User: The target is acyl carrier protein from Microbacteriaceae.

Target sequence: MTDVLLALKRIISTYSDLPSERVGEASTLAELDVDSIFAVELILEIEQLFGVRLSLDEIVADETLGMLADRIINHS

Starting antibody Fv: VH: QVQLQQSGPELVRPGASVKISCKASGYGIEYRPTNWVKQRPGQGLEWIGWILELLNESKYNEKFKGKATLTVDKSSSTAFMQLSSLTSEDSAVYFCATGRFSRMAYWGQGTTVTVSS VL: DIVMTQAAFSNPVTLGTSASISCRSSKSVVSSNGKTLLYWYLQRPGQSPQLLIYRASKLESGVPDRFSGSGSGTDFALRISRVEAEDVGVYYCGQNLDNISTFGTGTKLELK

In silico complex, binder last:
């Protein structure tokens, strides 16, 4: 499990009341109830943690947390 | 060290407009909603609305539609609220507030608007 | 609109004892993903509001742990153990379901 994926799980768990074990690499952003306002906050958190500035269209509801983690890794 | 610094007090006439500012530091203003809250002397808190620049989205308390207009200037890291057609009912302290995950964790110091006839 | 109801005054309290402040919402403040979108604020005389509790029961960073929140659905309480002089002020509950906020009318905490 990558450090990026662990950080994403922590951010999602802070936003939602879901326990961290229910937030998985295969979970889609839609399944985790990541709406447009939360997506904007997620972009900010990712920039602060990893120095990567994603655009809104890079937060894709049908993609998994694992796919988002890969996008962050490959962005730099 | 998120900080919100508001513009100074305003003394205005009935029927005029006023524009008050809220300068954000310690975060990118475009990424978080900026809320505005009214408090009349000796009264409670009343939510006016929020604006989120990155989504080009705002929401207003229905009571304030037509009264308040919210904008953000990203380049100066400043949120604005314009109040139009001022009456004595608009005399109040106005706060801006923001925070992670849409909670109002950080508040400006307040801007007093006094509408005198 | 979701109406938030609070009594205007708490019973005056003695320093070092506990206080409880109630808040009732006219509708459930639970979001579609199960978050209870209920917040507690303290406004001390002459100051801006301070967030104490978010999501009904979670303590905001930097807030003393003598503050705690409880409740569910439409009935909520803020508890202050070992009340201190700096706890004097007006307590507001608030909600932001569907990104539309409303505040309660405020409950003033007074020392005996």
């Amino acid at each position: 499990m990558t450090d990026v994926l662990l950080a994403l799980k922590r951010i999602i768990s802070t936003y939602s009341d879901l326990p961290s074990e229910r937030v998985g690499e295969a979970s889609t952003l839609a399944e985790l109830d990541v709406d447009s306002i939360f997506a904007v906050e997620l972009i900010l958190e990712i920039e602060q943690l990893f120095g990567v500035r994603l655009s809104l269209d890079e937060i894709v509801a049908d993609e998994t947390l694992g796919m988002l983690a890969d996008r962050i890794i490959n962005h730099s | 060290q998120v900080q919100l610094q508001q513009s100074g007090p305003e003394l205005v006439r009935p029927g005029a407009s006023v524009k008050i500012s809220c300068k954000a530091s310690g975060y990118g203003i475009e990424y978080r909603p900026t809320n505005w809250v009214k408090q009349r002397p000796g009264q409670g808190l009343e939510w006016i609305g929020w604006i989120l620049e990155l989504l080009n989205e705002s929401k207003y308390n229905e009571k304030f539609k037509g009264k308040a207009t919210l904008t953000v200037d990203k380049s100066s890291s400043t949120a604005f609220m314009q109040l139009s057609s001022l009456t004595s009912e608009d005399s109040a302290v106005y706060f801006c507030a923001t925070g992670r995950f849409s909670r109002m964790a950080y508040w400006g110091q307040g801007t007093t608007v006094t509408v005198s006839s | 609109d979701i109406v938030m109801t609070q009594a205007a005054f708490s019973n005056p309290v003695t320093l070092g004892t506990s206080a409880s402040i109630s808040c009732r919402s006219s509708k459930s403040v639970v979001s579609s993903n199960g978050k209870t979108l209920l917040y507690w604020y303290l406004q001390r005389p002459g100051q801006s509001p301070q967030l104490l509790i978010y999501r009904a029961s979670k303590l905001e960073s930097g807030v003393p742990d003598r503050f705690s929140g409880s409740g569910s659905g439409t009935d909520f309480a803020l508890r202050i153990s070992r009340v201190e002089a700096e706890d004097v002020g007006v307590y507001y509950c608030g909600q932001n379901l569907d990104n539309i906020s409303t505040f309660g009318t405020g409950t003033k905490l007074e020392l005996k």

Advisor: Every structure and binding outcome here is computed rather than measured.

User: Number each chain sequentially, with H: for heavy, L: for light and no prefix for the target. Do L:N33→K and L:K35→Y leave binding intact?

Advisor: No, they impair predicted binding. In the parent sequence, these CDR-L1 residues rest against D33 and S16 respectively, and L:K35 hydrogen-bonds to Y15. The mutant has no reliable modelled pose, so its contacts are unknown.

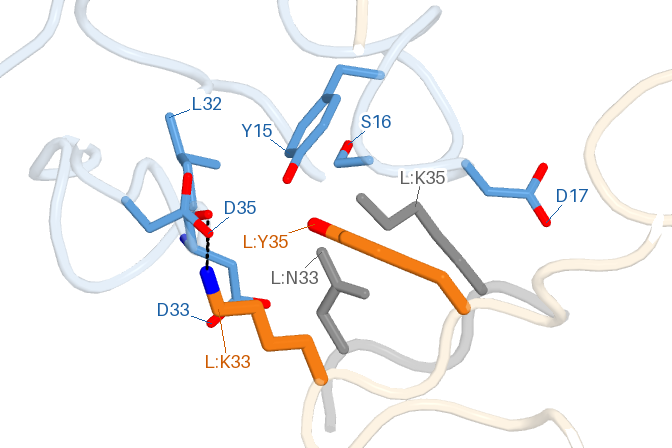
L:N33→K and L:K35→Y near Y15, S16 and D33, with old side chains gray, new ones orange and target residues blue. The close-ups each come from a single predicted structure, whose polar contacts are dashed; the description keeps to bonds found in a majority of the models.

User: Any binding penalty from H:L54→K with H:G99→N?

Advisor: None; it's a large predicted bonus, and this mutant becomes the parent sequence. In CDR-H2, lysine keeps leucine's contact with V40, while the CDR-H3 asparagine grazes E41 where glycine had no steady partner. Elsewhere, H:Y27 gains L44, H:R32 forms a salt bridge with E45 and H:R100 hydrogen-bonds to Y15, although L:K35 loses Y15 and H:L55 loses L56. Added positive charge may suit this acidic target, but neither mutation can be credited alone.

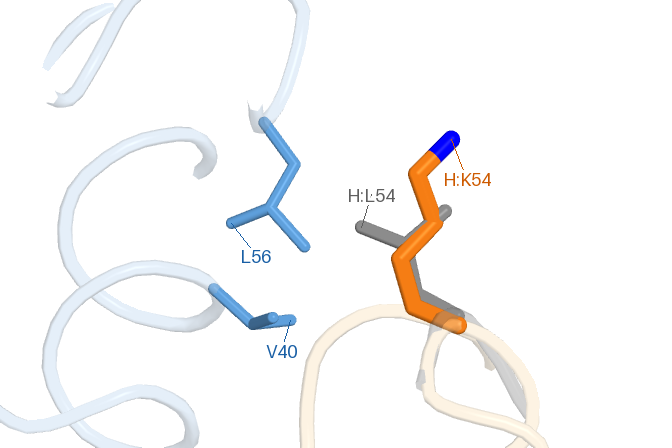
H:L54→K with V40 and L56.

User: What's the verdict on H:G26→W with H:L52→N?

Advisor: Neutral. Predicted binding is about unchanged, so the parent sequence stays. Tryptophan in CDR-H1 loses glycine's faint contact with Q48, and asparagine gives up leucine's packing on I37, only brushing V40. H:P33 now packs against I37, perhaps compensating.

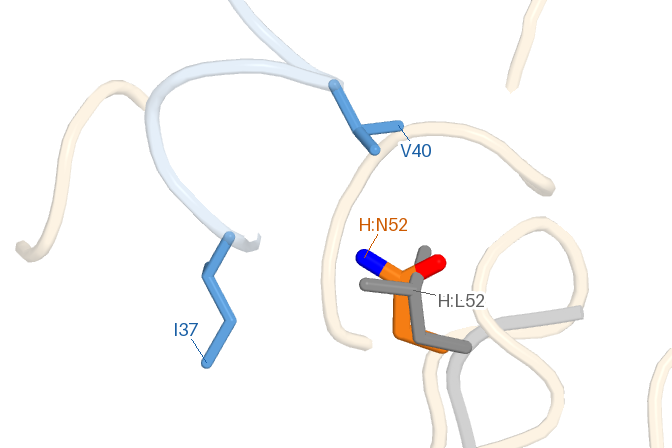
H:L52→N with I37 and V40.

User: Do H:L52→V and H:K54→R leave binding intact?

Advisor: No, predicted binding falls sharply. Valine loses I37, and arginine leaves V40 for L44 and a salt bridge with E47. The binder shifts, breaking the bridges from H:R32 to E41 and E45 and the bond from H:R100 to Y15. A new charge pair apparently cannot repay those losses.

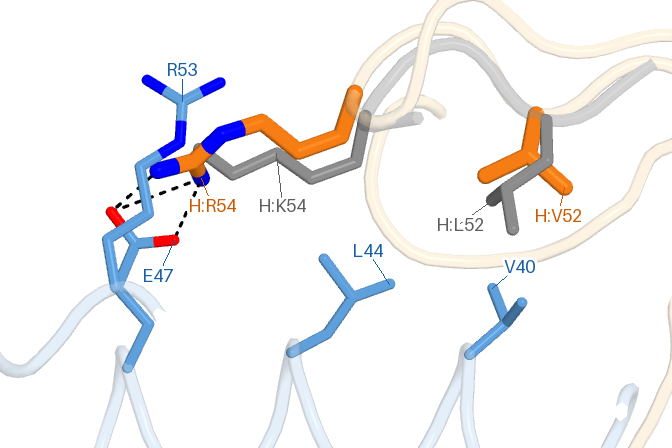
H:L52→V and H:K54→R with V40, L44, E47 and R53.

User: Any penalty from H:L55→R with L:R55→P?

Advisor: Yes, a heavy predicted penalty, with no dependable pose. H:L55 normally covers S36, I37 and V40, a mostly nonpolar patch that probably suits a charge poorly. L:R55, in CDR-L2, hydrogen-bonds to the backbone of T14 and Y15, which proline cannot do.

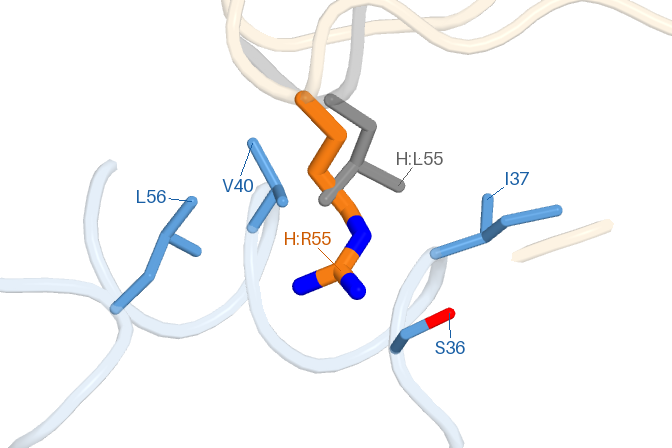
H:L55→R with S36, I37, V40 and L56.

User: What's the verdict on H:F101→L with L:K58→N?

Advisor: Neutral, with similar predicted binding and no change of parent sequence. In CDR-H3, leucine trades phenylalanine's packing on Y15, F38 and L42 for I11 and T14, keeping E45 and the backbone hydrogen bond to E41. H:S102 picks up Y15, perhaps filling in. Asparagine gives up the CDR-L2 salt bridge to D17, which seems dispensable here.

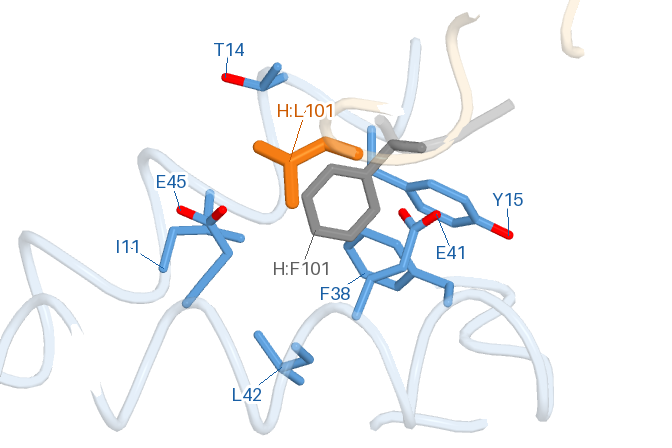
H:F101→L with I11, T14, Y15, F38, E41 and E45.

User: Do H:G28→I and H:R32→L leave binding intact?

Advisor: Yes, essentially untouched in the prediction, and neither is kept. In CDR-H1, isoleucine packs against L44, which glycine only skimmed. Leucine still lies against E41 and L44 but cannot form arginine's salt bridges. H:R100 now pairs with E41, possibly softening that loss.

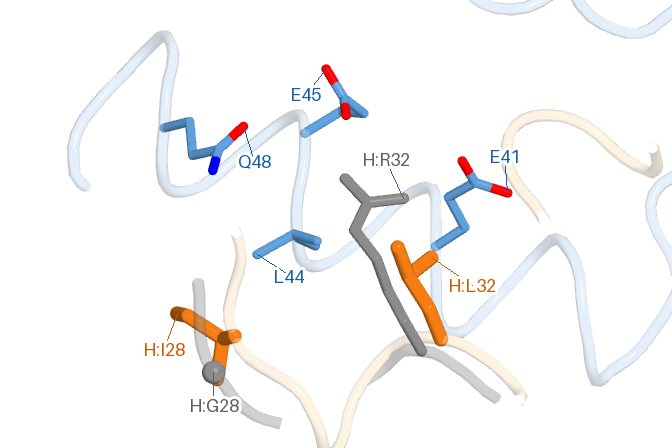
H:G28→I and H:R32→L with E41, L44, E45 and Q48.

User: Any penalty from H:P33→I with H:S102→G?

Advisor: None; it's a predicted bonus, and this mutant is the new parent sequence. Proline in CDR-H1 only grazed I37 and E41, whereas isoleucine packs against I37. Glycine drops serine's marginal contact with E41. Better hydrophobic cover of I37 is a plausible cause, though the mutations aren't separated.

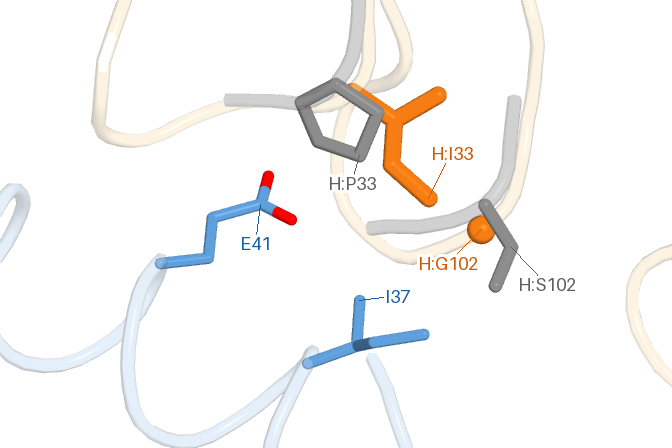
H:P33→I and H:S102→G with I37 and E41.

User: What's the verdict on H:Y31→F with L:N99→D?

Advisor: Unfavourable, with much weaker predicted binding and no trustworthy pose. H:Y31 in CDR-H1 lies across V40, I43 and L44, while L:N99 in CDR-L3 hardly reaches I37. Those contacts don't explain the drop, though the acidic target might repel aspartate.

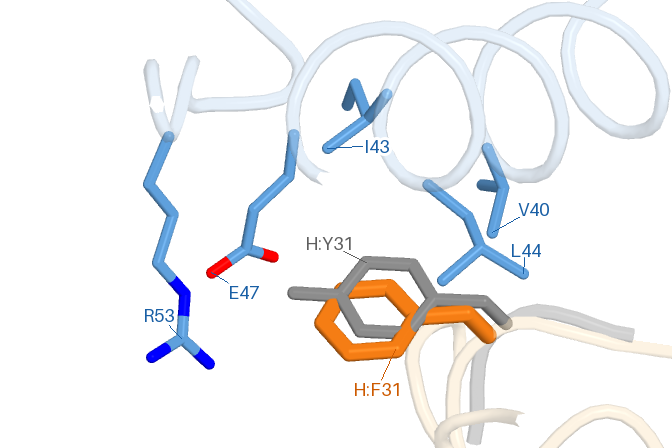
H:Y31→F with V40, I43, L44, E47 and R53.

User: Do H:K54→R and L:N99→P leave binding intact?

Advisor: No, predicted binding is badly impaired, and the mutant cannot be placed reliably. Arginine keeps the charge but may fit less well than lysine beside V40, having now appeared in two poor mutants. Proline could also distort CDR-L3.

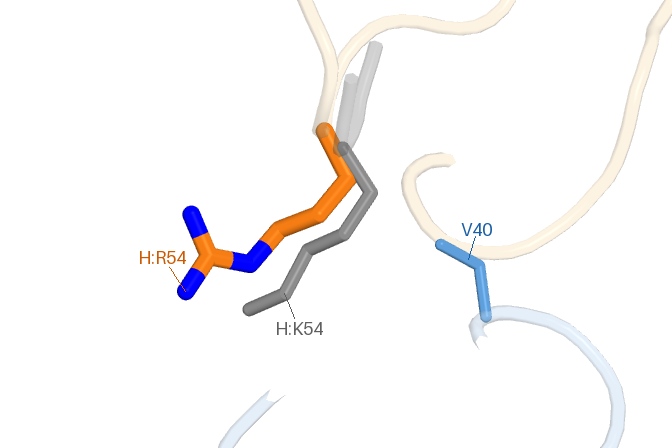
H:K54→R with V40.

User: Any penalty from H:W50→I with H:F101→N?

Advisor: Yes, a large predicted one. Isoleucine loses the CDR-H2 tryptophan's packing on I37. Asparagine hydrogen-bonds to the T14 backbone and still touches Y15, but gives up packing on I11, F38, E41 and E45. Since leucine was tolerated at H:101, that site probably wants nonpolar bulk, though losing tryptophan may matter as much.

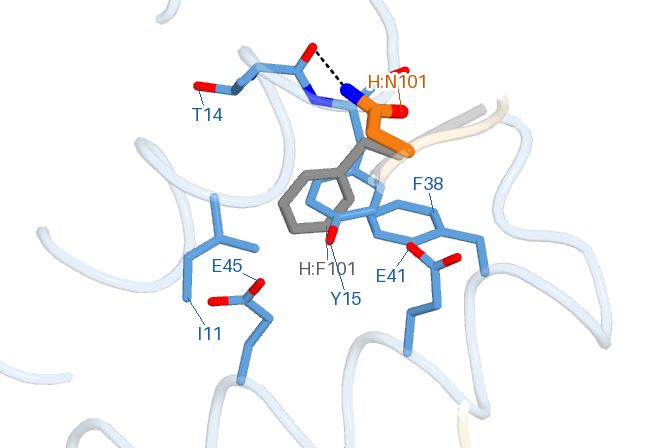
H:F101→N with I11, T14, Y15, F38, E41 and E45.

User: What's the verdict on L:N33→V with L:N99→L?

Advisor: Unfavourable: predicted binding is far weaker, without a credible pose. Valine's side chain cannot replace the hydrogen bond from L:N33 to D33. Every mutant altering L:N99 has also fared badly despite its slight contact with I37, so it may support the loop, but it never changes alone.

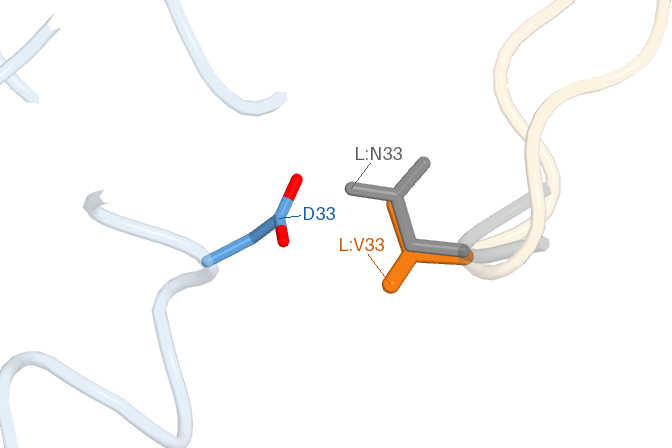
L:N33→V with D33.

User: Do L:R55→V and L:K58→Y leave binding intact?

Advisor: No, predicted binding drops steeply and no pose is convincing. Both original residues form salt bridges with D17, and L:R55 also bonds to the T14 and Y15 backbone. Losing L:K58 was tolerated earlier, which suggests the arginine matters more.

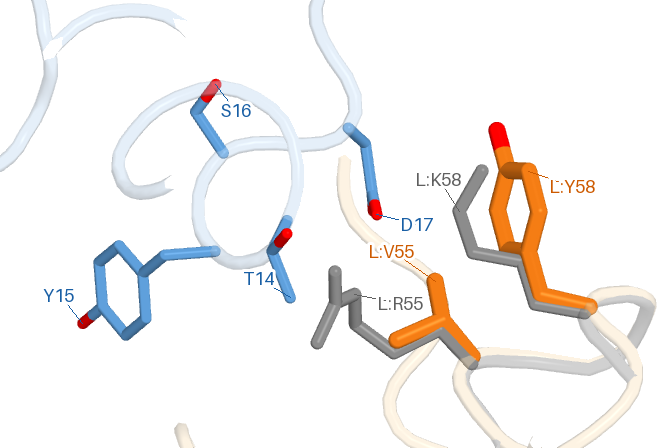
L:R55→V and L:K58→Y with T14, Y15, S16 and D17.

User: Any penalty from H:R32→K with H:N99→D?

Advisor: Yes, a severe predicted penalty. Lysine keeps the E45 bridge but loses E41 and L44. The binder shifts, H:Y31 sliding from V40 and I43 to E47 and Q48, and H:I33 leaving I37. Because leucine was tolerated at H:32, suspicion falls on aspartate, which sets a negative charge beside E41.

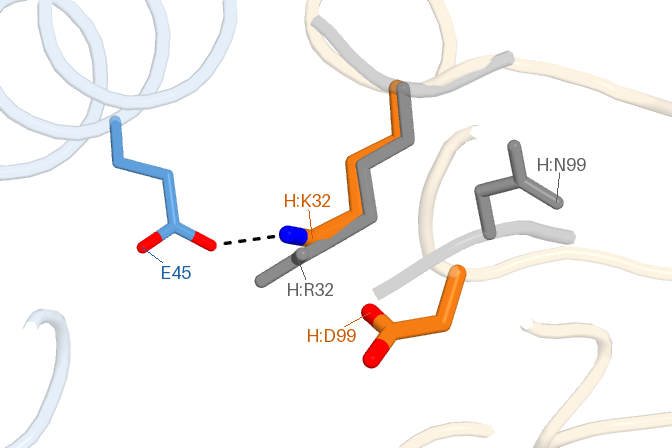
H:R32→K and H:N99→D, with E45 drawn.

User: What's the verdict on H:L52→I with H:L55→M?

Advisor: Unfavourable, with weaker predicted binding. Methionine keeps leucine's contacts with S36, I37 and V40, but isoleucine loses I37 and only brushes V40. Asparagine at H:52 lost the same contact in a neutral mutant, so the cause may instead be shape: isoleucine, like valine, branches near the backbone.

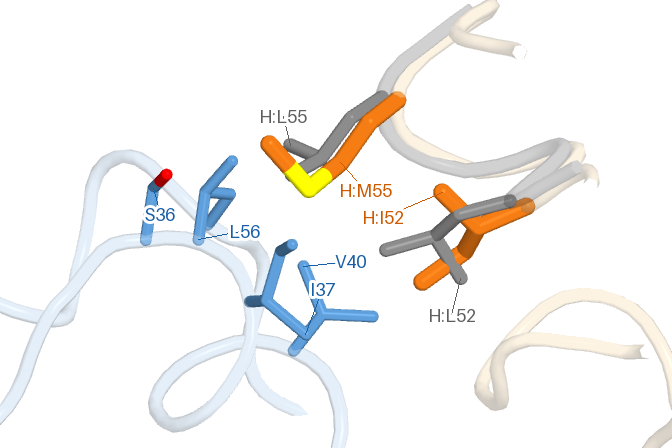
H:L52→I and H:L55→M with S36, I37, V40 and L56.

User: Do H:L55→Y and L:K35→L leave binding intact?

Advisor: No, they greatly impair predicted binding, leaving the pose uncertain. Tyrosine may be too bulky for leucine's place on S36, I37 and V40, and the other mutation removes the salt bridge that L:K35 now makes with D33.

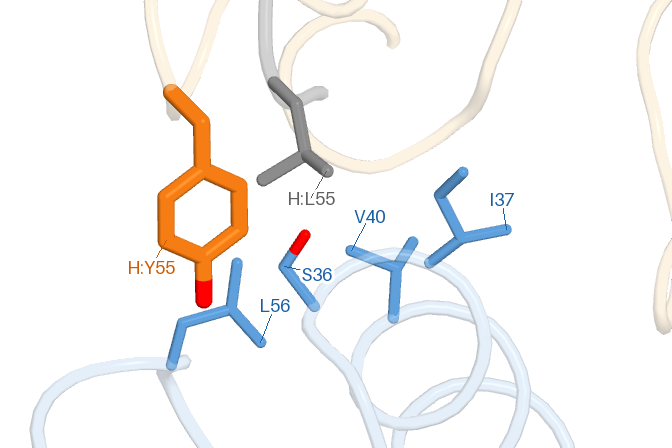
H:L55→Y with S36, I37, V40 and L56.

User: Any penalty from H:L55→I with H:N99→D?

Advisor: Yes, a large one is predicted. Isoleucine loses S36 and scarcely reaches I37 and V40, so being hydrophobic seems insufficient here. Aspartate again sits at the edge of E41, where like charges may repel.

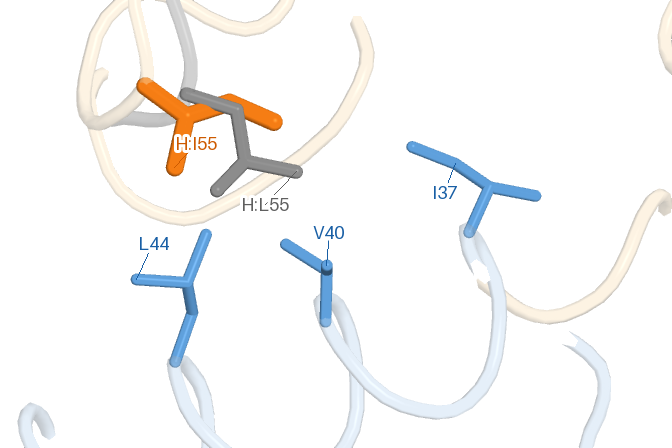
H:L55→I with I37, V40 and L44.

User: What's the verdict on H:Y27→G with L:K58→P?

Advisor: Neutral. Predicted binding is about the same, so the parent sequence stands. Glycine in CDR-H1 gives up L44, proline gives up D17, and H:R32 loses its E45 bridge, while H:F101 gains L42. Both mutated positions look peripheral.

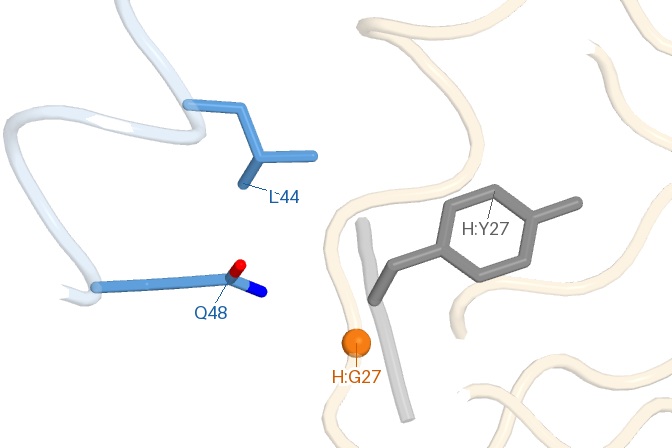
H:Y27→G with L44 and Q48.

User: Which design comes out best, and what does this target want?

Advisor: The best carries H:L54→K, H:G99→N, H:P33→I and H:S102→G. It is predicted to bind far better than the start, with moderate confidence in the interface.

Final sequence: VH: QVQLQQSGPELVRPGASVKISCKASGYGIEYRITNWVKQRPGQGLEWIGWILEKLNESKYNEKFKGKATLTVDKSSSTAFMQLSSLTSEDSAVYFCATNRFGRMAYWGQGTTVTVSS VL: DIVMTQAAFSNPVTLGTSASISCRSSKSVVSSNGKTLLYWYLQRPGQSPQLLIYRASKLESGVPDRFSGSGSGTDFALRISRVEAEDVGVYYCGQNLDNISTFGTGTKLELK

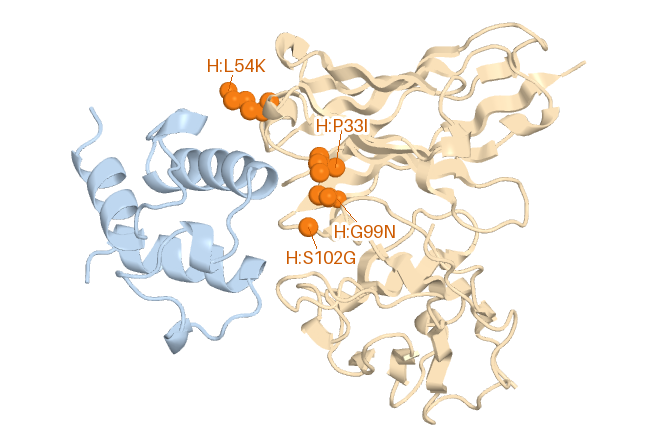
The final complex, with the target pale blue, the binder pale orange and side chains differing from the start as orange spheres.

The predictions favor hydrophobic cover of the helix bearing I37, V40 and L44: H:I33, H:W50 and H:L52 on I37, leucine at H:55, lysine at H:54 against V40, and H:Y31 across V40, I43 and L44. They also favor a sizeable nonpolar residue at H:101, phenylalanine or leucine, near I11 and Y15.

Around that core, they favor positive charges and hydrogen-bond donors: L:R55 at D17 and the T14 and Y15 backbone, and L:N33 and L:K35 at D33. H:R32 pairs with E41 and E45 but appears replaceable, as do H:Y27 and L:K58.

They disfavor aspartate at H:99, arginine at H:54, valine or isoleucine at H:52, and replacing H:L55 or L:N99. Because every mutation comes paired with another, each single-position preference remains an inference.